# Designing a nanobody against YabP

The target is sporulation protein YabP from Eubacteriales: MPQDKLNQMISHHLILQNREKLSVSGVEDVENFDDREIVIVTSHGKLTVTGSGLHMGRLSLDEGELAIEGIVDTLEYSADHDRRGFLSRLFG

The starting nanobody, numbered sequentially along its chain: QVQLQESGGGLVQAGGSLRLSCVASGRISSLDTMVWFRQAPGKERKFVAAINPSGISYAESVKGRFTISRDNAKNTVHLQMNSLKPEDTAVYYCHSYDSGTKESYWGKGTQVTVSS

Modelled complex:
Amino acid sequence: MPQDKLNQMISHHLILQNREKLSVSGVEDVENFDDREIVIVTSHGKLTVTGSGLHMGRLSLDEGELAIEGIVDTLEYSADHDRRGFLSRLFG
Amino acid sequence: QVQLQESGGGLVQAGGSLRLSCVASGRISSLDTMVWFRQAPGKERKFVAAINPSGISYAESVKGRFTISRDNAKNTVHLQMNSLKPEDTAVYYCHSYDSGTKESYWGKGTQVTVSS
């Protein structure tokens, strides 16, 4: 029984099919979106997707799911609060 | 081939309401997904609300205050914005994907300014 309380251990997965369809779980917010770049706040860090013709195929923030379609060129995580990147900047 | 035109922005006091419209025109096939984004000065463009065949989604910061809707006959999407806060000040952009042509489009944006 996948209840919200049982899903408090938020997982994050990426599934990329043929570089044309990207399924993302653990989605908390979408910060930037255009046809060349999408920035997604996930439970495990901020993910930047670059490509061409990118568009939102499906979004459910209640379920933490996002589908992106288009041609995907890069996937890059930034160091954020989940990976202590914030603390590294504070000590520099 | 598709043009998106936003309207309904303006200056409003905190607690007030505005209704944005986005009208799609041109060579339209099937506009399945209509999305509102906003961009505050010096910040990144952020998702606000989307309507597509799978349903409606809202950013957490606007849930309960904003309502996205679609006019069946007019290729128009609306964003009803209630209980506006100064933090809602931004240029609001309409974004659309046409699943028939597999192309996406952006409007030029409409300014919303919420004063205290």

All structures and binding effects here are computed estimates that only experiments could confirm.

## CDR2 and CDR3 along the target's H55–L59 strand

The first candidate carries S57->G + Y97->P, and with both in the sequence, predicted affinity is lower. In the starting design, binder S57 hydrogen-bonds to the backbone of target L59, and binder Y97 to target H55. The variant cannot be placed reliably, so loss of these bonds is only a plausible cause. The starting design remains the running best.

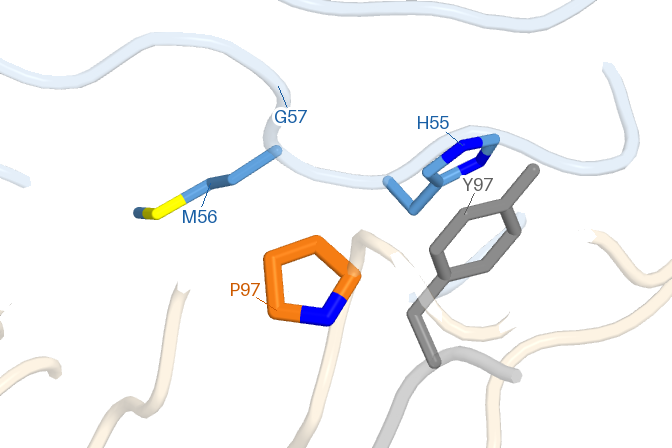
Y97->P near target H55, M56 and G57, with the old side chain gray, the new one orange and target residues blue. In every panel, a dashed line is a polar contact in that particular model; only those that persist from model to model count as bonds in the text.

Were the binder to take on Y97->R, the expected result would be a large loss of binding. Tyrosine both rests against target H55 and bonds to it, while the arginine variant has no dependable modelled position. A flexible, charged chain seems a poor substitute for the ring, and Y97 stays.

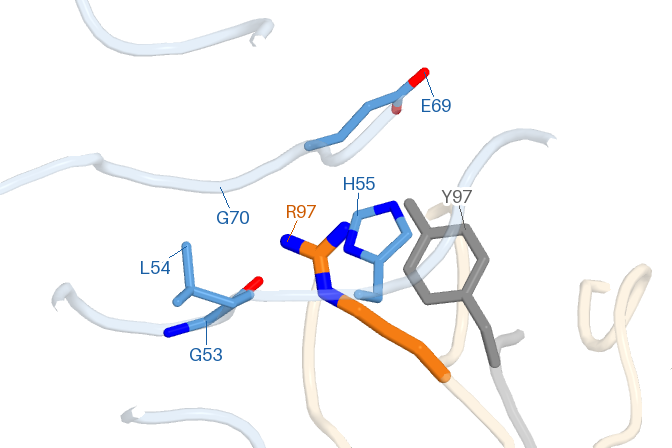
Y97->R laid onto the earlier design's pose, near target G53, L54, H55 and E69.

For N52->I + Y97->W, the model expects binding to rise. Binder N52 only grazes target G57 and R58, whereas isoleucine lies against M56, R58 and L59. Tryptophan gives up the hydrogen bond to target H55 but covers both H55 and G53, and binder S104 gains a bond to target D34. Broader nonpolar contact probably helps, though neither change can be credited alone. Both enter the running best.

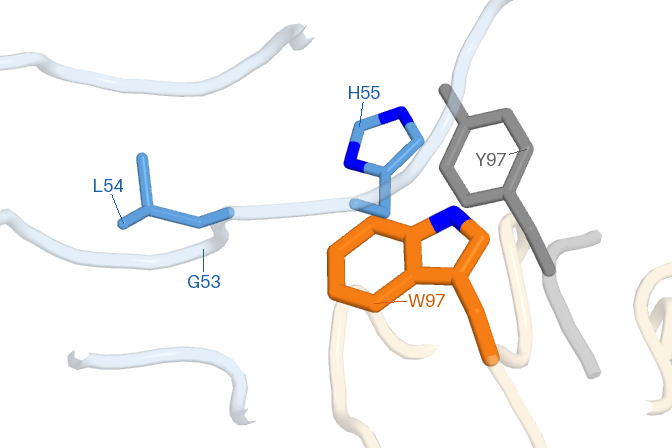
Y97->W beside target G53, L54 and H55.

Once S57->N + S104->Y is in the sequence, computed affinity is lower. Asparagine adds hydrogen bonds to the backbone of target L59 and L61. Tyrosine reaches target G53, L54 and H55, but gives up serine's bonds to D34 and D35. Those bonds may be worth more than the new contacts, and the pair is set aside.

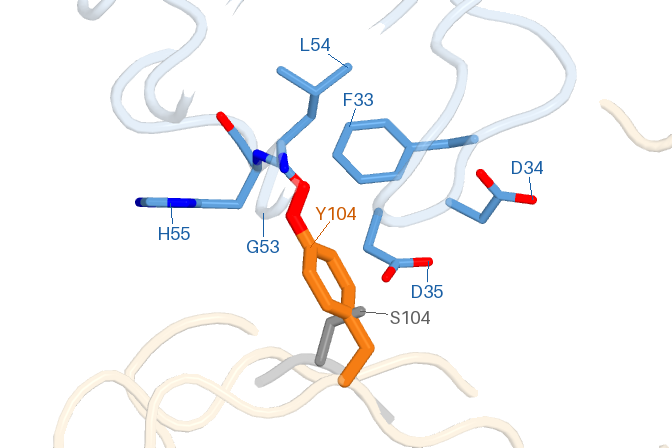
S104->Y among target D34, D35, G53, L54 and H55.

Taking on W97->S would bring a large predicted loss of binding. The tryptophan spans target G53 and H55, while serine scarcely reaches H55, and binder S104 also loses its bond to target D34. This single change suggests that the site needs a broad ring, so W97 is kept.

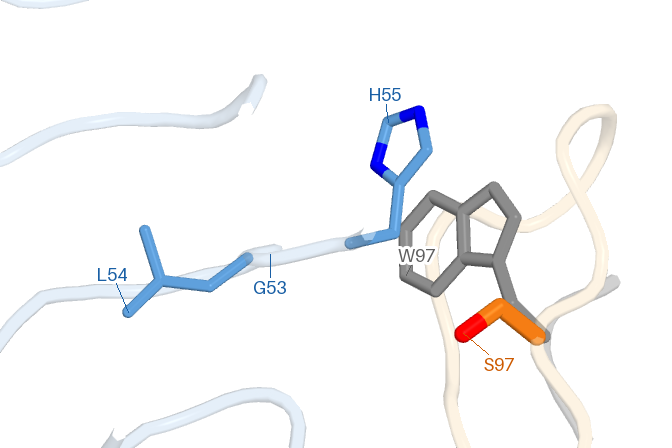
W97->S next to target G53, L54 and H55.

## The surface around target M56

For T33->R + S54->T + Y58->F, binding is expected to rise. Binder T33 has no consistent partner, but arginine lies along target H55 and hydrogen-bonds to the backbone of M56. Threonine keeps serine's contact with target R58 and bonds to the backbone of G57. Either ring at binder position 58 only brushes target L61. The new bonds may explain the gain, and all three changes are carried forward.

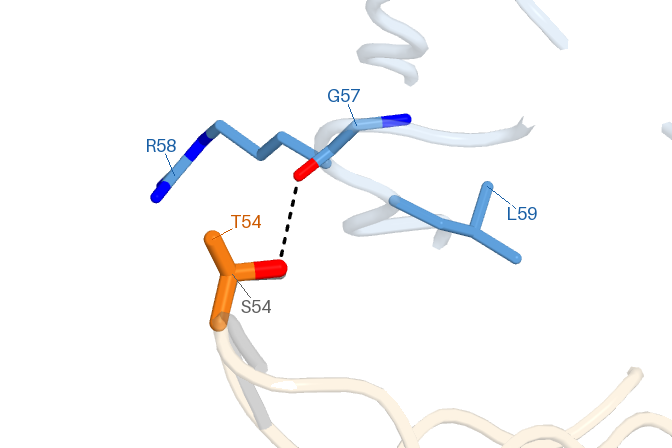
S54->T alongside target G57, R58 and L59.

With V35->I in the sequence, predicted affinity is higher. Valine hardly reaches target M56, while isoleucine, one carbon larger, settles against it. Binder W106 also gains a hydrogen bond to target D34. The extra carbon probably fills a gap beside the nonpolar methionine, and this candidate becomes the running best.

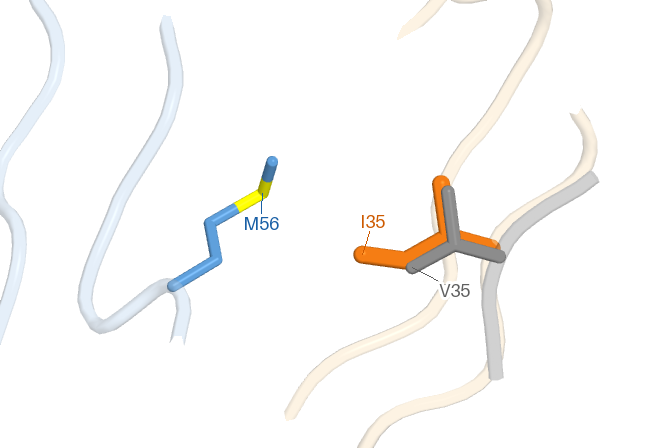
V35->I beside target M56.

Were the binder to adopt I35->R, modelled binding would drop steeply. Isoleucine gives target M56 a compact, nonpolar partner. No reliable complex emerges with arginine, but its length and the cost of burying a charge are likely obstacles. The change is dropped.

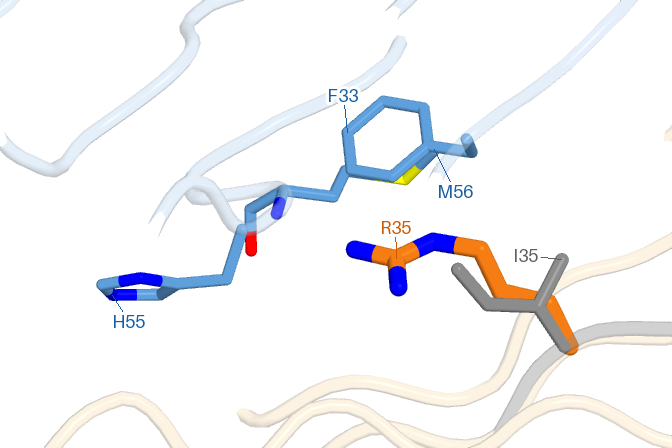
I35->R superimposed on the earlier design's pose, with target F33, H55 and M56.

For I35->L + A59->R, the model expects stronger binding. Leucine preserves the contact with target M56. Binder A59 only skims target L61, whereas arginine forms a salt bridge with target D29. That charge pair is an appealing explanation, although a better fit by leucine cannot be excluded. Both changes join the running best.

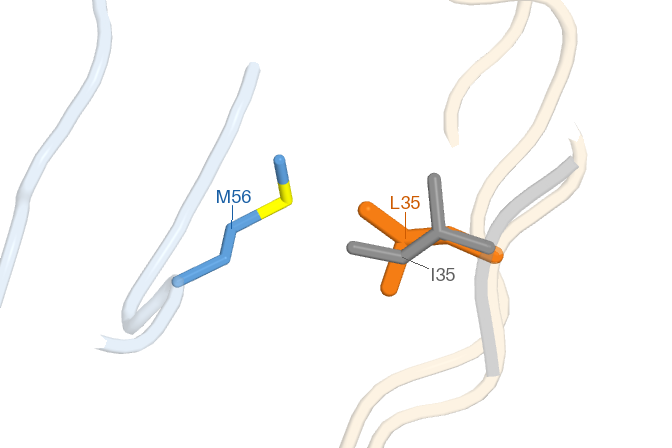
I35->L next to target M56.

## CDR3 and target F33–D35

Once H95->F + K102->Y is in place, predicted affinity is far lower. Binder H95 touches target F33 and hydrogen-bonds to its backbone, while binder K102 has only glancing contact with target D35 and G53. The variant's placement is uncertain, but phenylalanine has no polar side-chain atom to make histidine's bond, which may matter. Neither change is kept.

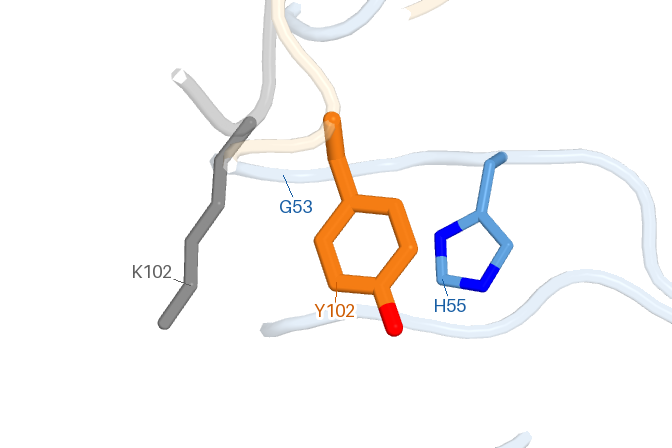
K102->Y near target G53 and H55.

Were the binder to take on R33->V + S104->D, the computed result would be a large loss of binding. Valine loses arginine's contact with target H55 and its bond to the M56 backbone. Aspartate stays against target D34 and D35, but replaces serine's hydrogen bonds with a negative charge close to D35. Binder H95 and W106 lose their bonds too. Repulsion and lost bonds probably both contribute, and the running best stands.

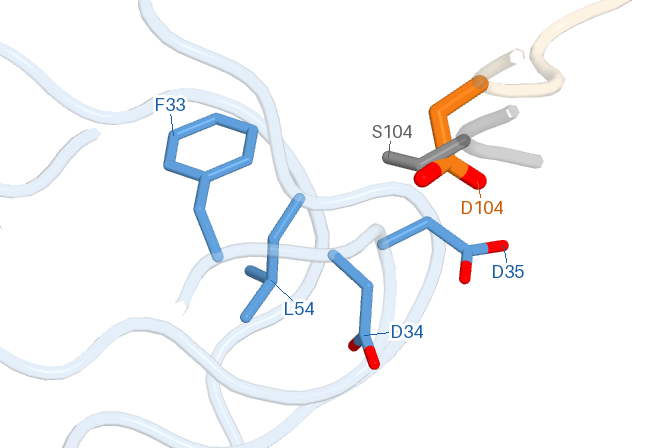
S104->D among target F33, D34, D35 and L54.

For L35->F + S104->T, the model expects binding to fall sharply. Phenylalanine touches target F33 as well as M56, but binder F37, E44 and I52 lose contact with target V30, E31 and M56, respectively. Threonine still meets target D35, without serine's hydrogen bonds or its contact with D34. The added bulk may disturb a close fit, and both changes are discarded.

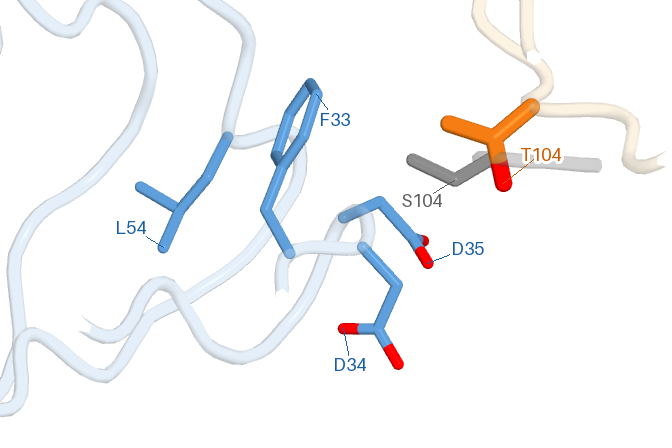
S104->T beside target F33, D34 and D35.

With R33->Q + S57->T + E103->D in the sequence, modelled affinity is lower. Glutamine retains arginine's contact with target H55 and its bond to M56. Threonine loses serine's bond to the backbone of target L59. Where binder E103 rests against target D35, aspartate presents only a nearby like charge. These last two effects could explain the decline, but neither is isolated, and the running best is unchanged.

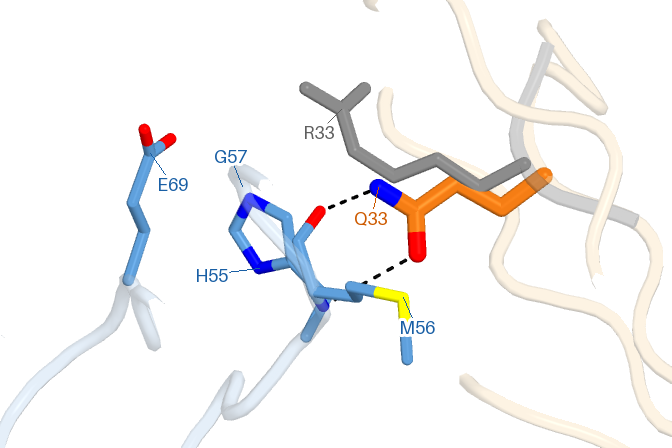
R33->Q with target H55, M56, G57 and E69.

## CDR2 and target M56–L61

Adopting T54->S + K102->Y would mean a predicted loss of binding. Like threonine, serine bonds to the backbone of target G57 and touches R58. Like lysine, tyrosine stays at the fringe of target D35 and G53. Binder S104 even gains a bond to target D35, so the contacts do not explain this result. The binder keeps T54 and K102.

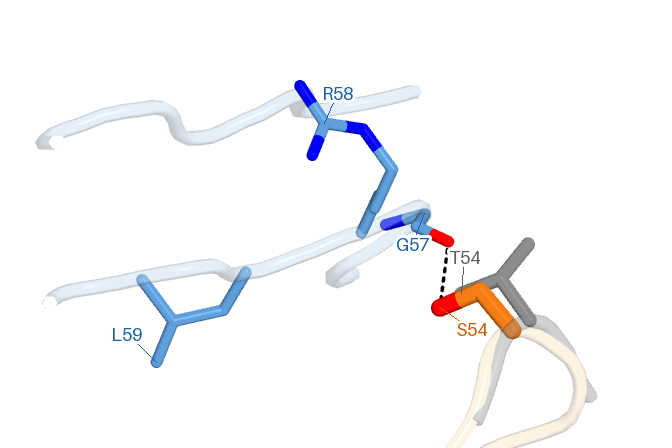
T54->S alongside target G57, R58 and L59.

For I52->F + H95->Y, binding is expected to fall a long way. Phenylalanine extends isoleucine's contacts with target M56 and R58 to G57 and L59. Tyrosine still touches target F33 but lacks histidine's bond to its backbone. Elsewhere, binder R33 loses contact with target H55, and binder K46 its salt bridge to target D29. The larger rings may shift the whole interface, and neither is retained.

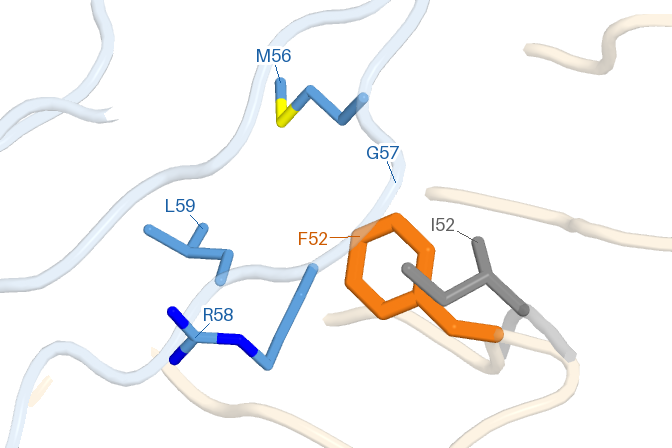
I52->F against target M56, G57, R58 and L59.

Once I52->Y + S57->R + H95->R is in the sequence, computed affinity is far lower. In the running best, I52 sits against target M56 and R58, while binder S57 and H95 bond to the backbone of target L59 and F33, respectively. All three replacements are larger, so crowding is possible, but there is no trustworthy structure to show it. The candidate is set aside.

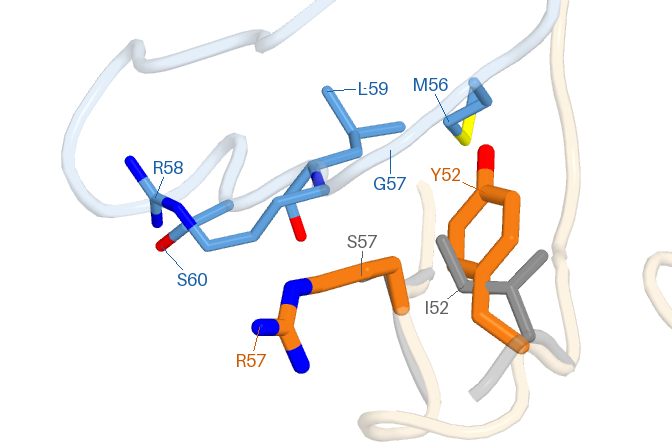
I52->Y + S57->R laid onto the earlier design's pose, along target M56 to S60.

Were the binder to take on A50->D + S57->P, a large loss of binding would be expected. Binder A50 lies just within reach of target M56, where aspartate may put a charge in nonpolar surroundings. Proline restricts the binder's backbone and cannot donate a hydrogen bond to target L59 as serine can. These remain inferences, since the model finds no convincing arrangement. Neither change is kept.

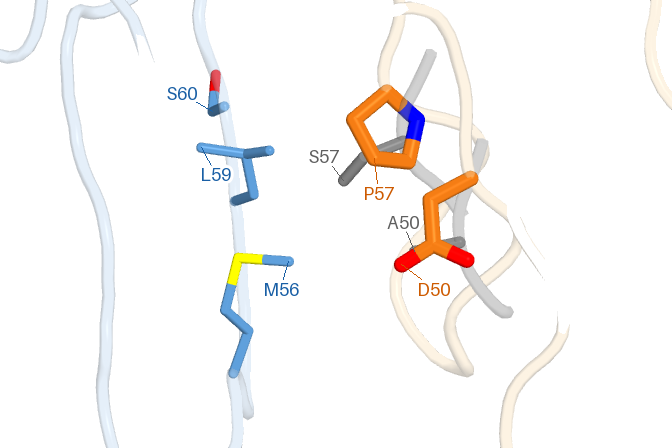
A50->D + S57->P near target M56, L59 and S60.

For R33->K + S57->D, the model expects a steep fall in binding. Lysine reproduces arginine's contacts with target H55 and M56. Aspartate trades serine's bond to the backbone of target L59 for bonds to S60 and L61, while binder S104 loses contacts with target D34 and D35. The local adjustment may come at the expense of that other site, and the running best stands.

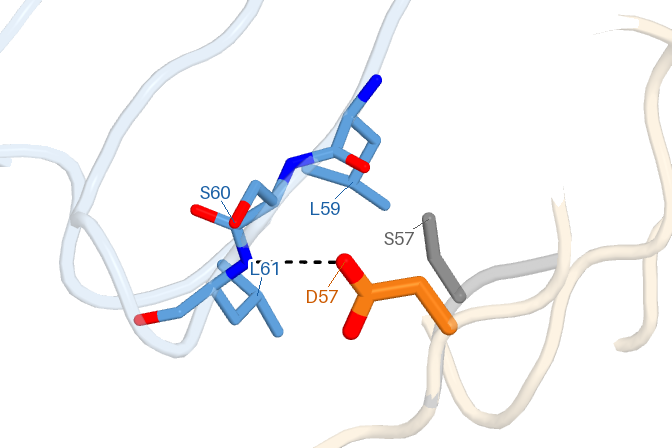
S57->D beside target L59, S60 and L61.

With A50->I + E103->D in place, predicted affinity is much lower. Isoleucine reaches target M56 and L59 more fully than alanine, but binder I52 loses its contacts with target M56 and R58, and binder T54 its bond to target G57. Aspartate also loses glutamate's contact with target D35. The isoleucine may displace its neighbours, though the two changes are not separated here. Both are dropped.

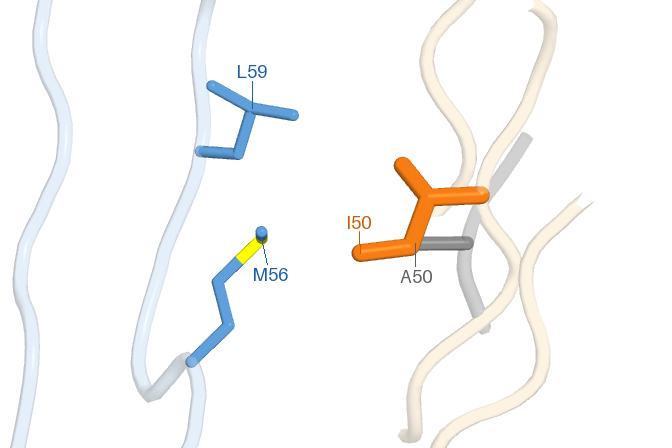
A50->I next to target M56 and L59.

## The whole interface

The overall best design carries T33->R + V35->L + N52->I + S54->T + Y58->F + A59->R + Y97->W. It is predicted to bind far better than the starting nanobody, and its interface is modelled with confidence.

Its sequence is: QVQLQESGGGLVQAGGSLRLSCVASGRISSLDRMLWFRQAPGKERKFVAAIIPTGISFRESVKGRFTISRDNAKNTVHLQMNSLKPEDTAVYYCHSWDSGTKESYWGKGTQVTVSS

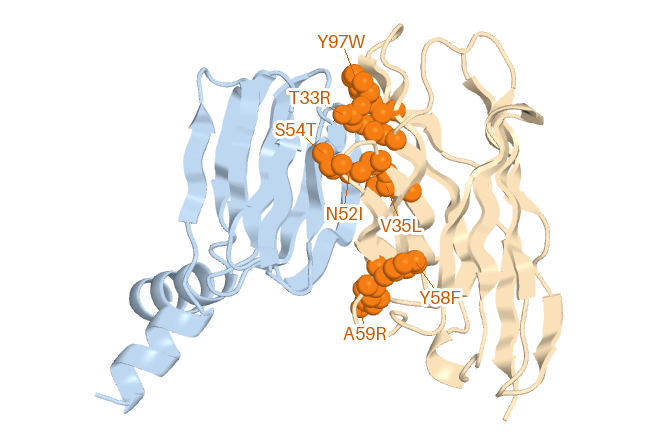
The whole final complex, with the target pale blue, the binder pale orange and side chains that differ from the start as orange spheres.

Along the target's G53–L59 stretch, the predictions favor nonpolar contact of the right size, together with hydrogen bonds to the backbone. On the binder, that means a broad aromatic ring at 97, medium aliphatic side chains at 35 and 52, a long hydrogen-bond donor such as arginine at 33, and small hydroxyl-bearing residues in T54 and S57. Positions 35 and 97 have the clearest support, because they are also changed singly.

Along the target's D29–D35 stretch, the favored design uses binder F37 and F47 to cover target V30, and binder H95 to bond to the backbone of target F33. Binder S104 and W106 supply hydrogen bonds around target D34 and D35. Positive side chains meet the target's acids: binder K46 and R59 pair with target D29, and, further off, binder K63 with target D62.

The predictions disfavor arginine at binder position 35 or 97, and serine at 97. On evidence from combined changes only, they also argue against extra bulk at binder positions 50 and 104, aromatic rings at 35 and 52, aspartate at 103 or 104 near target D35, and replacing binder R33, S57 or H95. Overall, they favor side chains that add contact while leaving their neighbours' interactions in place.